# Substitutions in a Minibinder Against a Mangrovimonas Protein

The target is a nuclear transport factor 2 family protein from Mangrovimonas.

Target sequence: MSSKEFVKNYYKTDFIYILAHFNDFFHPDCLLHWNSSKGFHSLDHQGIFDFIKRLNAAFPELRTEISHVLQEDNYVTTRYTVYVTTVENDDEETALAHYISIWELKDGKLFKGFEISQLADDDALAANSFSQIKV

Starting binder sequence: MSERELRLIREFRELLREQLRLLEELRELVKELKGEEPVREYKRVSSRFRKKLFEYFILSSSNNEEVRELKEEINEAFREFDEVLREYERRRRR

This is the structural model for those sequences.
Amino acid sequence: MSSKEFVKNYYKTDFIYILAHFNDFFHPDCLLHWNSSKGFHSLDHQGIFDFIKRLNAAFPELRTEISHVLQEDNYVTTRYTVYVTTVENDDEETALAHYISIWELKDGKLFKGFEISQLADDDALAANSFSQIKV
Amino acid sequence: MSERELRLIREFRELLREQLRLLEELRELVKELKGEEPVREYKRVSSRFRKKLFEYFILSSSNNEEVRELKEEINEAFREFDEVLREYERRRRR
């Protein structure tokens, strides 16, 4: 499986499965550098696990929609939007955030991540389908 | 308490006041059997706040008791909203 196909598969994999098989996806020495709308975060192996667990617990439904996956050597760049439902509005999917992530793979696993996100907390941002815009 | 935590607490309190105001408006409209727009707006504001709440708690890594208490207050307001909606639905059925 190519690095590109591995990363695409990761983003399409259900979070419950990822949590149960976490070490099949993430290198034990992994680190995620994440610039969010609320600032910079550095998450290690446990931190990424805890984040995914919290994200899975926070939203009834979560879906990642990818527009681009690009690979050079062992680096994979992905452009995508995460959509969620909330318990307060469980019949309508809305964008949580728009992302560009670069993952360096090592030993066939996610090793170092470099990520920026824009929180979709505004009607204009939520209506812009970042991942659905075609060239 | 850090400057980031103080901003987080102020933002949460501001959003909570907004949500409680909308809930009170909804209660008055439900008494008058007035349409769906206040309910739709409350759901939208609450959903947006739920998304922000998640990101703030992740970012703060906070063990701060005031942040936890605000989260509990907001969740209680959401539960009260659900009760208002259920009562409205019961009165609409004949």

All structures and binding effects described here are computational predictions that have yet to be checked by experiment.

## Design 1: Ser60Pro

Binder Ser60 lies in the loop after helix 2 and has no lasting contact with the target. Replacing it with proline is predicted to boost binding, and this design becomes the baseline.

Pro60 only grazes target Arg54, but binder Phe54 gains contacts with target Trp34, Ala97 and Leu119. Binder Lys43 and Leu59 lose touch with target Asn89 and His41, respectively. Proline restricts the backbone, so it may help by holding the loop in a shape that seats nearby hydrophobic residues well.

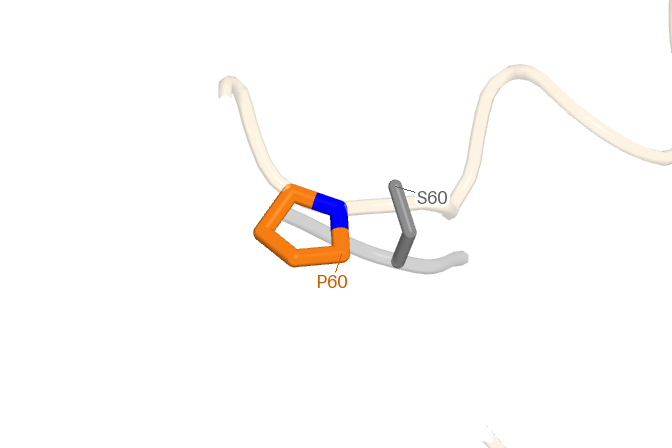
Ser60Pro, with the old binder overlaid on the new pose and no target residue near enough to draw; close-ups show the old side chain in gray, the new one in orange and target residues in blue. Only one of the repeated predictions is pictured each time, with dashes for its possible hydrogen bonds; the discussion ignores those that don't recur across predictions.

## Design 2: Phe57Tyr

In the same binder loop, Phe57 rests against target Phe51, Arg54, Leu55 and Ala58, and its backbone hydrogen-bonds to Arg54. With tyrosine here, predicted binding is essentially unchanged, and the baseline stays.

Tyr57 keeps the backbone hydrogen bond and the contacts with target Phe51, Leu55 and Ala58, though it no longer leans on Arg54. The shared aromatic ring probably does the work on this largely hydrophobic patch, with the hydroxyl adding little.

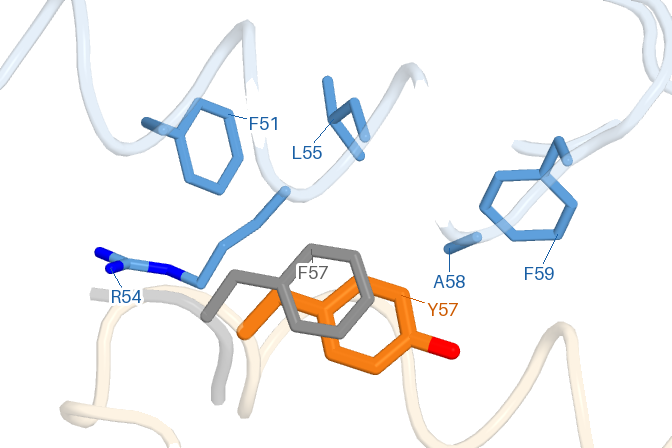
Phe57Tyr beside target Phe51, Arg54, Leu55, Ala58 and Phe59.

## Design 3: Phe57Ala

Alanine reduces binder Phe57 to a methyl group, removing the ring that covers target Phe51, Arg54, Leu55 and Ala58. The modelled interaction gets weaker, so the substitution is dropped.

Ala57 reaches only target Phe51, and the binder shifts on the surface. Despite some new contacts along helix 2, binder Ser47 loses its hydrogen bond to target Thr86, and binder Arg4 its bond to the target Phe40 backbone. The ring appears to anchor the pose as a whole.

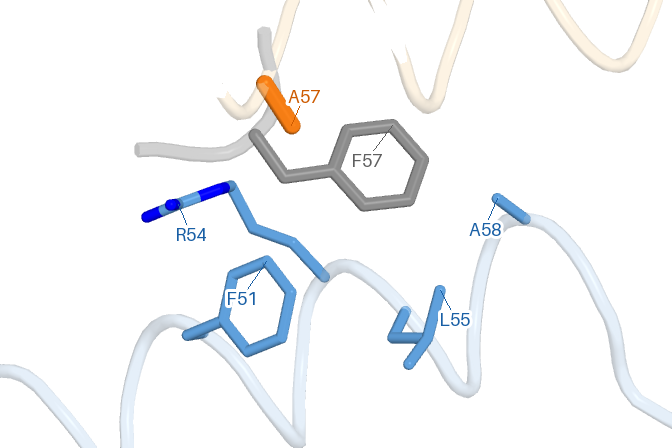
Phe57Ala with target Phe51, Arg54, Leu55 and Ala58.

## Design 4: Phe57Gly

Glycine leaves binder position 57 with no side chain to set against the target patch around Phe51 and Leu55. This is predicted to diminish binding sharply, and Phe57 is retained.

The binder can no longer be placed reliably on the target. Glycine probably compounds the loss of hydrophobic contact by loosening the loop. Across the series, tyrosine can stand in for phenylalanine, while smaller residues are progressively more costly.

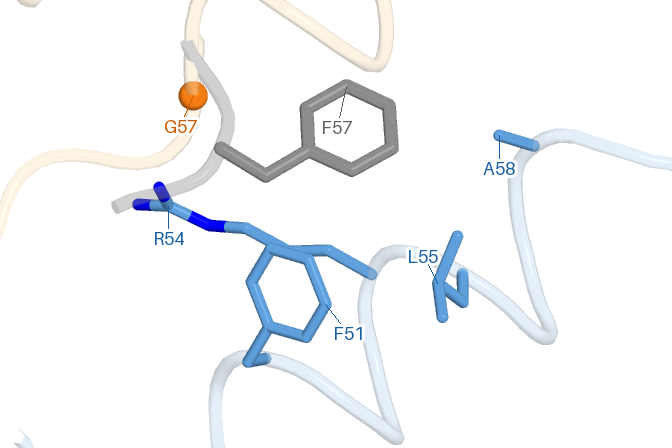
Phe57Gly, overlaid on the baseline pose, with target Phe51, Arg54, Leu55 and Ala58.

## Design 5: Arg4Met

Arg4, in binder helix 1, lies against target Phe40 and hydrogen-bonds to its backbone and to target His41. Predicted binding is reduced with methionine, and the baseline keeps arginine.

Met4 makes no persistent target contact. Binder Ile58 and Leu59 pick up contacts, but binder Phe54 parts from target Trp34, Phe51 and Ala97. Methionine is long and flexible but lacks arginine's hydrogen-bond donors, which likely tether this end of the helix.

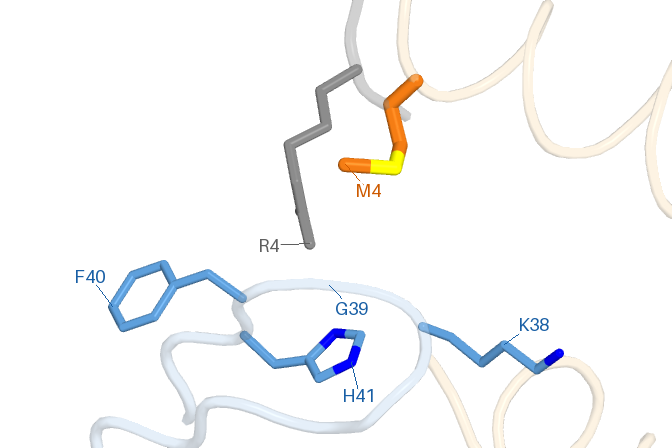
Arg4Met near target Lys38, Gly39, Phe40 and His41.

## Design 6: Ser61Ala

Binder loop residue Ser61 just brushes target Arg54. Changing it to alanine is predicted to diminish binding, so serine stays.

Ala61 has no regular contact with the target. Binder Lys43 regains target Asn89, while binder Phe54 loses target Ala97 and Leu119, and binder Arg4 loses its hydrogen bond to the target Phe40 backbone. Serine's faint direct contact explains little, although its hydroxyl might help shape the loop.

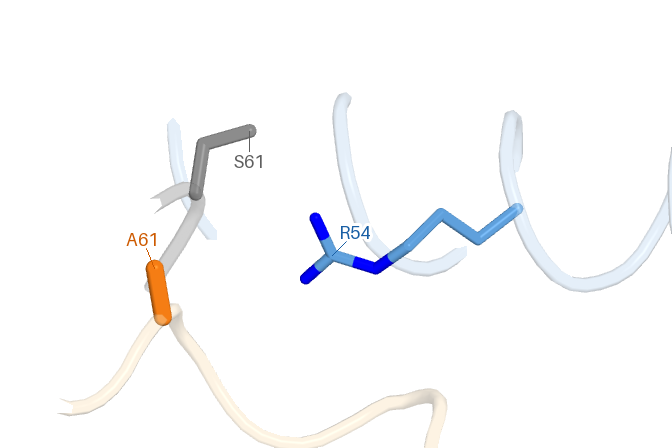
Ser61Ala next to target Arg54.

## Design 7: Tyr56Trp

At the end of binder helix 2, Tyr56 both lies along target Lys38 and hydrogen-bonds to it. Tryptophan makes the modelled interaction weaker and is not carried forward.

Trp56 still contacts target Lys38, but the hydrogen bond is gone. The tyrosine hydroxyl can accept a hydrogen bond from lysine, whereas the indole NH is a donor, which may explain why a larger ring does not compensate.

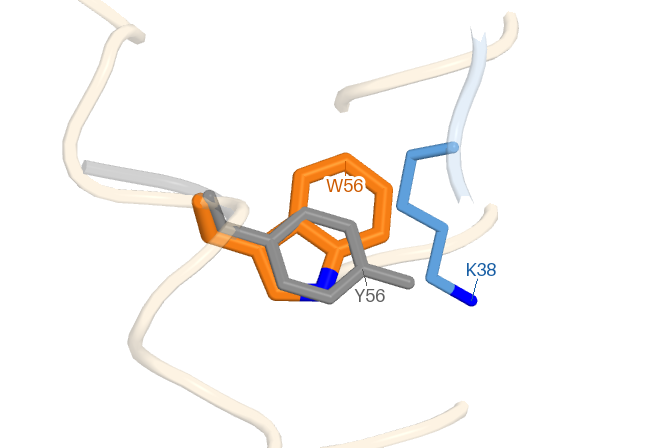
Tyr56Trp beside target Lys38.

## Design 8: Leu8Trp

Leu8, in binder helix 1, makes only glancing contact with target Lys38 and His41. Tryptophan leaves predicted binding about the same, and the baseline keeps leucine.

Trp8 settles against both target residues. Meanwhile, binder Arg50 trades contact with target Thr86 for Val87, and binder Phe54 loses target Phe59. Extra contact with these polar side chains may be worth little, or may be offset elsewhere.

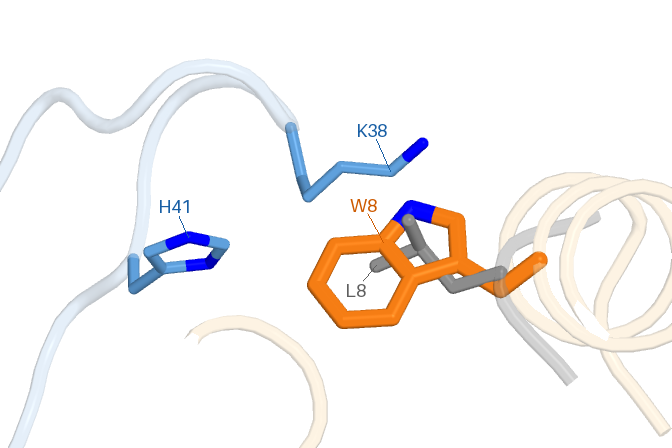
Leu8Trp with target Lys38 and His41.

## Design 9: Glu55Pro

Glu55, in binder helix 2, sits against target Ser36, Ser37 and Lys38, and hydrogen-bonds to both the backbone and side chain of Ser37. With proline in its place, predicted binding is reduced, and the substitution is set aside.

Pro55 touches target Lys38 and Leu119 but forms no hydrogen bonds, and binder Phe54 loses target Phe59 and Ala97. The missing carboxylate is a likely cause, although proline could also disturb the helix.

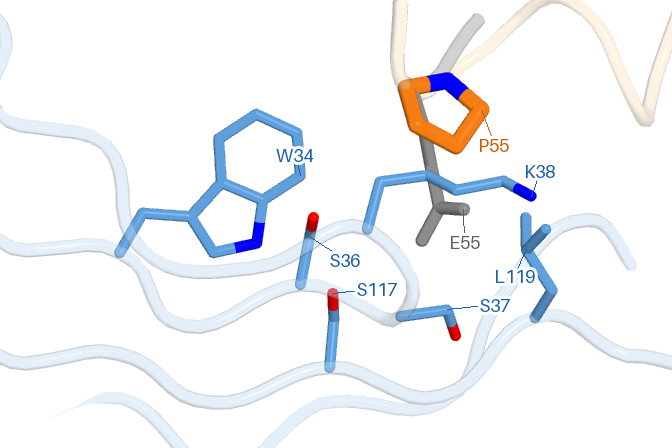
Glu55Pro among target Trp34, Ser36, Ser37, Lys38, Ser117 and Leu119.

## Design 10: Glu55Ala

Alanine, which readily forms helices, also removes the carboxylate that links binder Glu55 to target Ser37. The modelled interaction gets weaker, so Glu55 remains.

Ala55 contacts only target Leu119. Gains elsewhere include a salt bridge from binder Arg44 to target Glu92, but binder Phe54 loses target Trp34 and Leu96. Since alanine and proline are both unfavorable, the simplest inference is that this target loop prefers glutamate's reach and polarity.

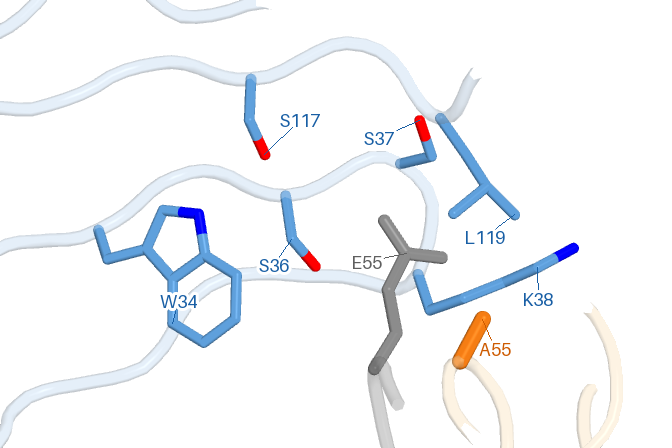
Glu55Ala among target Trp34, Ser36, Ser37, Lys38, Ser117 and Leu119.

## Design 11: Tyr56Arg

Here arginine replaces binder Tyr56, whose side chain contacts and hydrogen-bonds to target Lys38. Predicted binding is greatly reduced, and the baseline is kept.

No dependable bound arrangement emerges. Like tryptophan, arginine has no good side-chain acceptor for lysine. It also gives up the aromatic ring and brings a positive charge near another, which could account for the larger penalty.

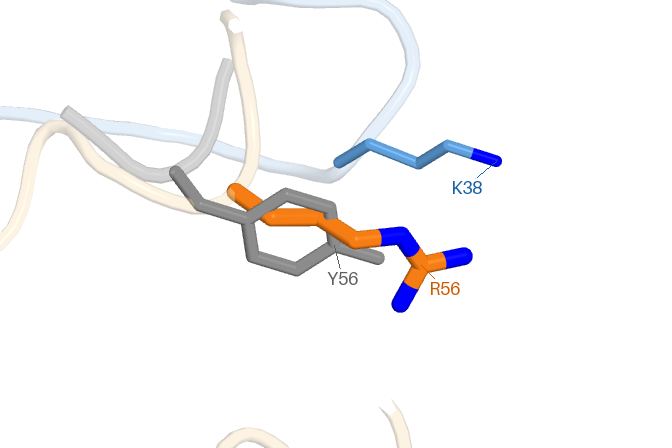
Tyr56Arg beside target Lys38.

## Design 12: Arg48Lys

In the baseline, Arg48 of binder helix 2 only skims target Asp121 and Asp122. Predicted binding is effectively unchanged with lysine, and the substitution is not adopted.

Lys48 has no sustained target contact. A marginal interaction is probably cheap to lose, and lysine preserves the positive charge near this acidic loop.

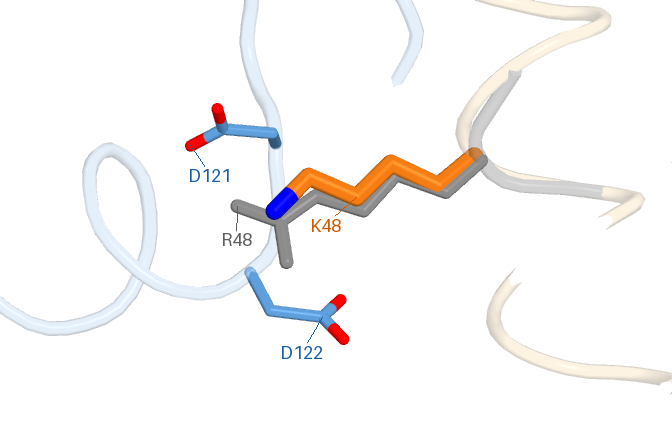
Arg48Lys near target Asp121 and Asp122.

## Design 13: Leu8Phe

Phenylalanine now takes the place of binder Leu8, which lightly touches target Lys38 and His41. It is predicted to diminish binding severely, so leucine stays.

The model cannot settle on a trustworthy complex. Bulk alone is not the reason, because the larger tryptophan is tolerated here, and the contacts do not explain the difference.

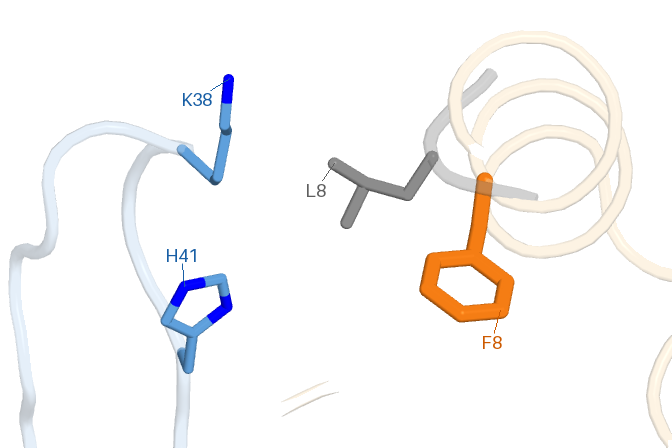
Leu8Phe, overlaid on the baseline pose, with target Lys38 and His41.

## Design 14: Asn75Phe

Asn75, in binder helix 3, has no consistent contact with the target. On substitution with phenylalanine, the modelled interaction gets much weaker, and the baseline keeps asparagine.

The position of the binder becomes uncertain. No lost target contact accounts for this, though a bulky hydrophobic group might upset the packing of the binder's own helices.

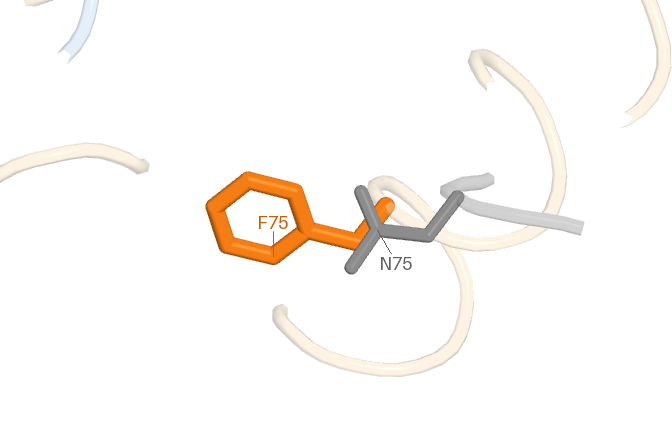
Asn75Phe, overlaid on the baseline pose, with no target residue near enough to draw.

## Design 15: Arg50Val

Arg50, in binder helix 2, lies against target Thr86 and Glu88 and forms a salt bridge with Glu88. Valine is predicted to diminish binding greatly and is discarded.

This design yields no reliable binding geometry. Short, uncharged valine cannot pair with the glutamate, and it is less suited to helices than arginine. Either effect could contribute.

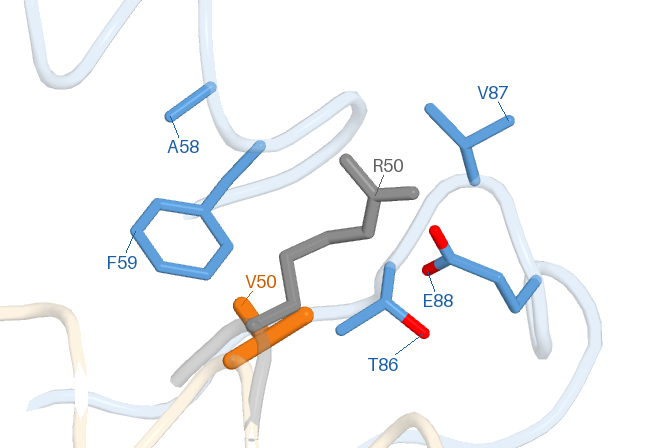
Arg50Val with target Ala58, Phe59, Thr86, Val87 and Glu88.

## Design 16: Ser46His

One turn earlier in binder helix 2, Ser46 nestles against target Glu88 and hydrogen-bonds to it. Predicted binding is reduced by histidine, so the baseline stands.

His46 keeps a hydrogen bond to target Glu88 but loses the close packing. Other contacts rearrange: binder Glu55 gains target Trp34 and a hydrogen bond to Ser36, while binder Phe57 loses target Phe51. The larger side chain may keep the helix from seating as it does with serine.

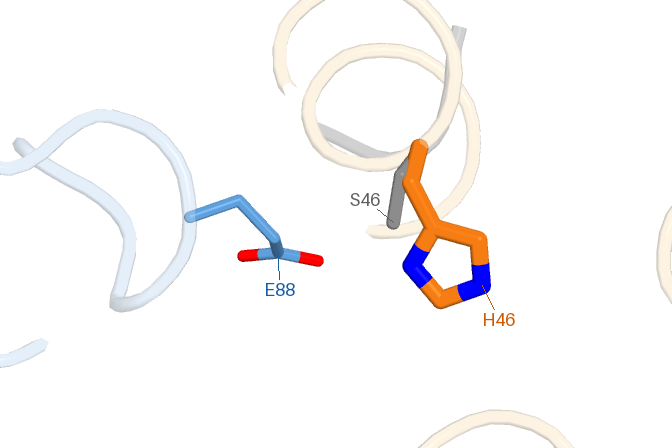
Ser46His beside target Glu88.

## Design 17: Ser47Thr

Ser47, in binder helix 2, touches and hydrogen-bonds to target Thr86. Threonine retains the hydroxyl and adds a methyl group. Predicted binding is greatly improved, and this design, which also carries Ser60Pro, becomes the baseline.

Thr47 makes the same kinds of contact with target Thr86, so the visible changes lie elsewhere. Binder Lys43 regains target Asn89, and binder Lys51 exchanges contact with target Val84 for Thr94 while gaining a hydrogen bond to the target Ala120 backbone. Binder Phe54 loses target Phe59 and Ala97. The methyl group may steady the hydroxyl and adjust the seating of the helix, though the contacts do not fully explain so large a gain.

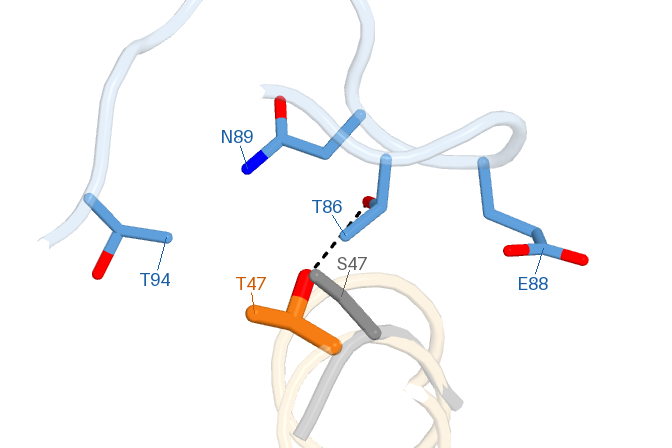
Ser47Thr with target Thr86, Glu88, Asn89 and Thr94.

## Design 18: Arg27His

Arg27, in binder helix 1, does not regularly touch the target. With histidine here, the modelled interaction is far weaker than that of the new baseline, and arginine is retained.

His27 is likewise out of contact, and binder Ile58 swaps target Leu43 for Phe51. This small change hardly explains the result. A loss of helix stability or positive charge is possible.

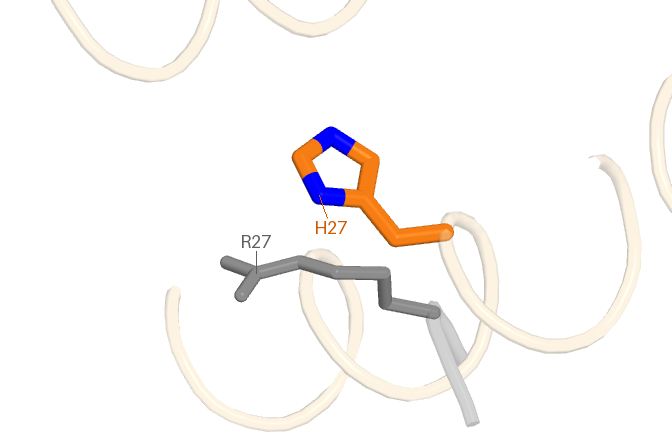
Arg27His, with no target residue near enough to draw.

## Design 19: Glu72Arg

Glu72, in binder helix 3, has no stable target contact, and arginine reverses its charge. The substitution is predicted to diminish binding substantially and is not kept.

Arg72 does not engage the target either. Binder Ile58 moves from target Leu43 to Trp34 and Phe51, binder Phe57 loses target Phe59, and binder Phe78 loses target Glu88. The effect is presumably indirect, perhaps through altered charge interactions within the binder.

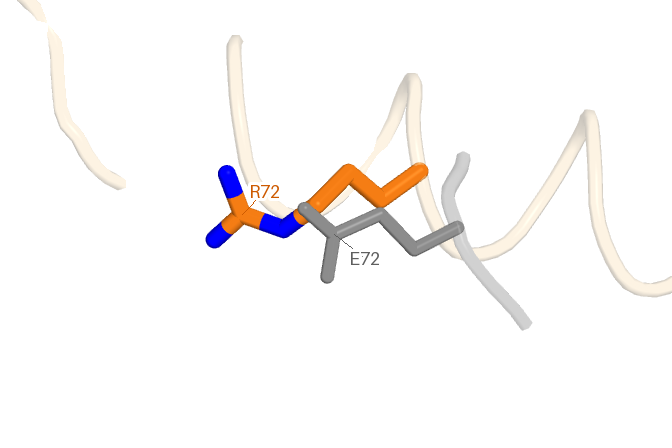
Glu72Arg, with the old binder overlaid on the new pose and no target residue near enough to draw.

## The Final Design

Design 17, carrying Ser47Thr/Ser60Pro, is the best overall. Its interface is modelled with confidence, and its predicted binding is much improved over the start.

Final binder sequence: MSERELRLIREFRELLREQLRLLEELRELVKELKGEEPVREYKRVSTRFRKKLFEYFILPSSNNEEVRELKEEINEAFREFDEVLREYERRRRR

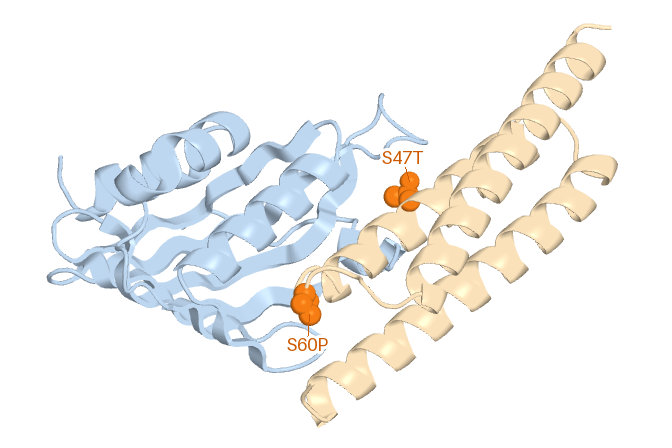
The final complex, with the target in pale blue, the binder in pale orange and the Ser47Thr/Ser60Pro side chains as orange spheres.

## What the Predictions Favor for This Target

The predictions favor an interface carried by binder helix 2 and the following loop. Binder position 57 needs an aromatic ring, phenylalanine or tyrosine, over target Phe51, Leu55 and Ala58. Beside it, binder Phe54 contacts target Trp34, Phe51, Leu55 and Leu96. Proline at binder position 60 and serine at 61 are preferred, possibly for the loop shape they support.

Polar contacts surround this hydrophobic center. Facing target Thr86 and Glu88, the binder does best with small hydroxyl-bearing residues, Ser46 and Thr47, and the salt-bridging Arg50. Near target Ser37 and Lys38, the preferred binder residues are Glu55 and hydrogen-bonding Tyr56, while binder Arg4 supplies donors to target Phe40 and His41. Binder Lys51 bonds to target Thr94 and nearby backbone, and binder Lys52 pairs with target Asp121, although these lysines, like binder Phe54, remain untested by substitution.

On the binder, the predictions argue against shrinking position 57, removing the polar groups at 4, 50 and 55, placing histidine at 46, or putting arginine or tryptophan at 56. Position 8 is erratic, accepting tryptophan but not phenylalanine. Residues without target contacts also call for care, since the substitutions at binder positions 27, 72 and 75 all sharply reduce predicted binding.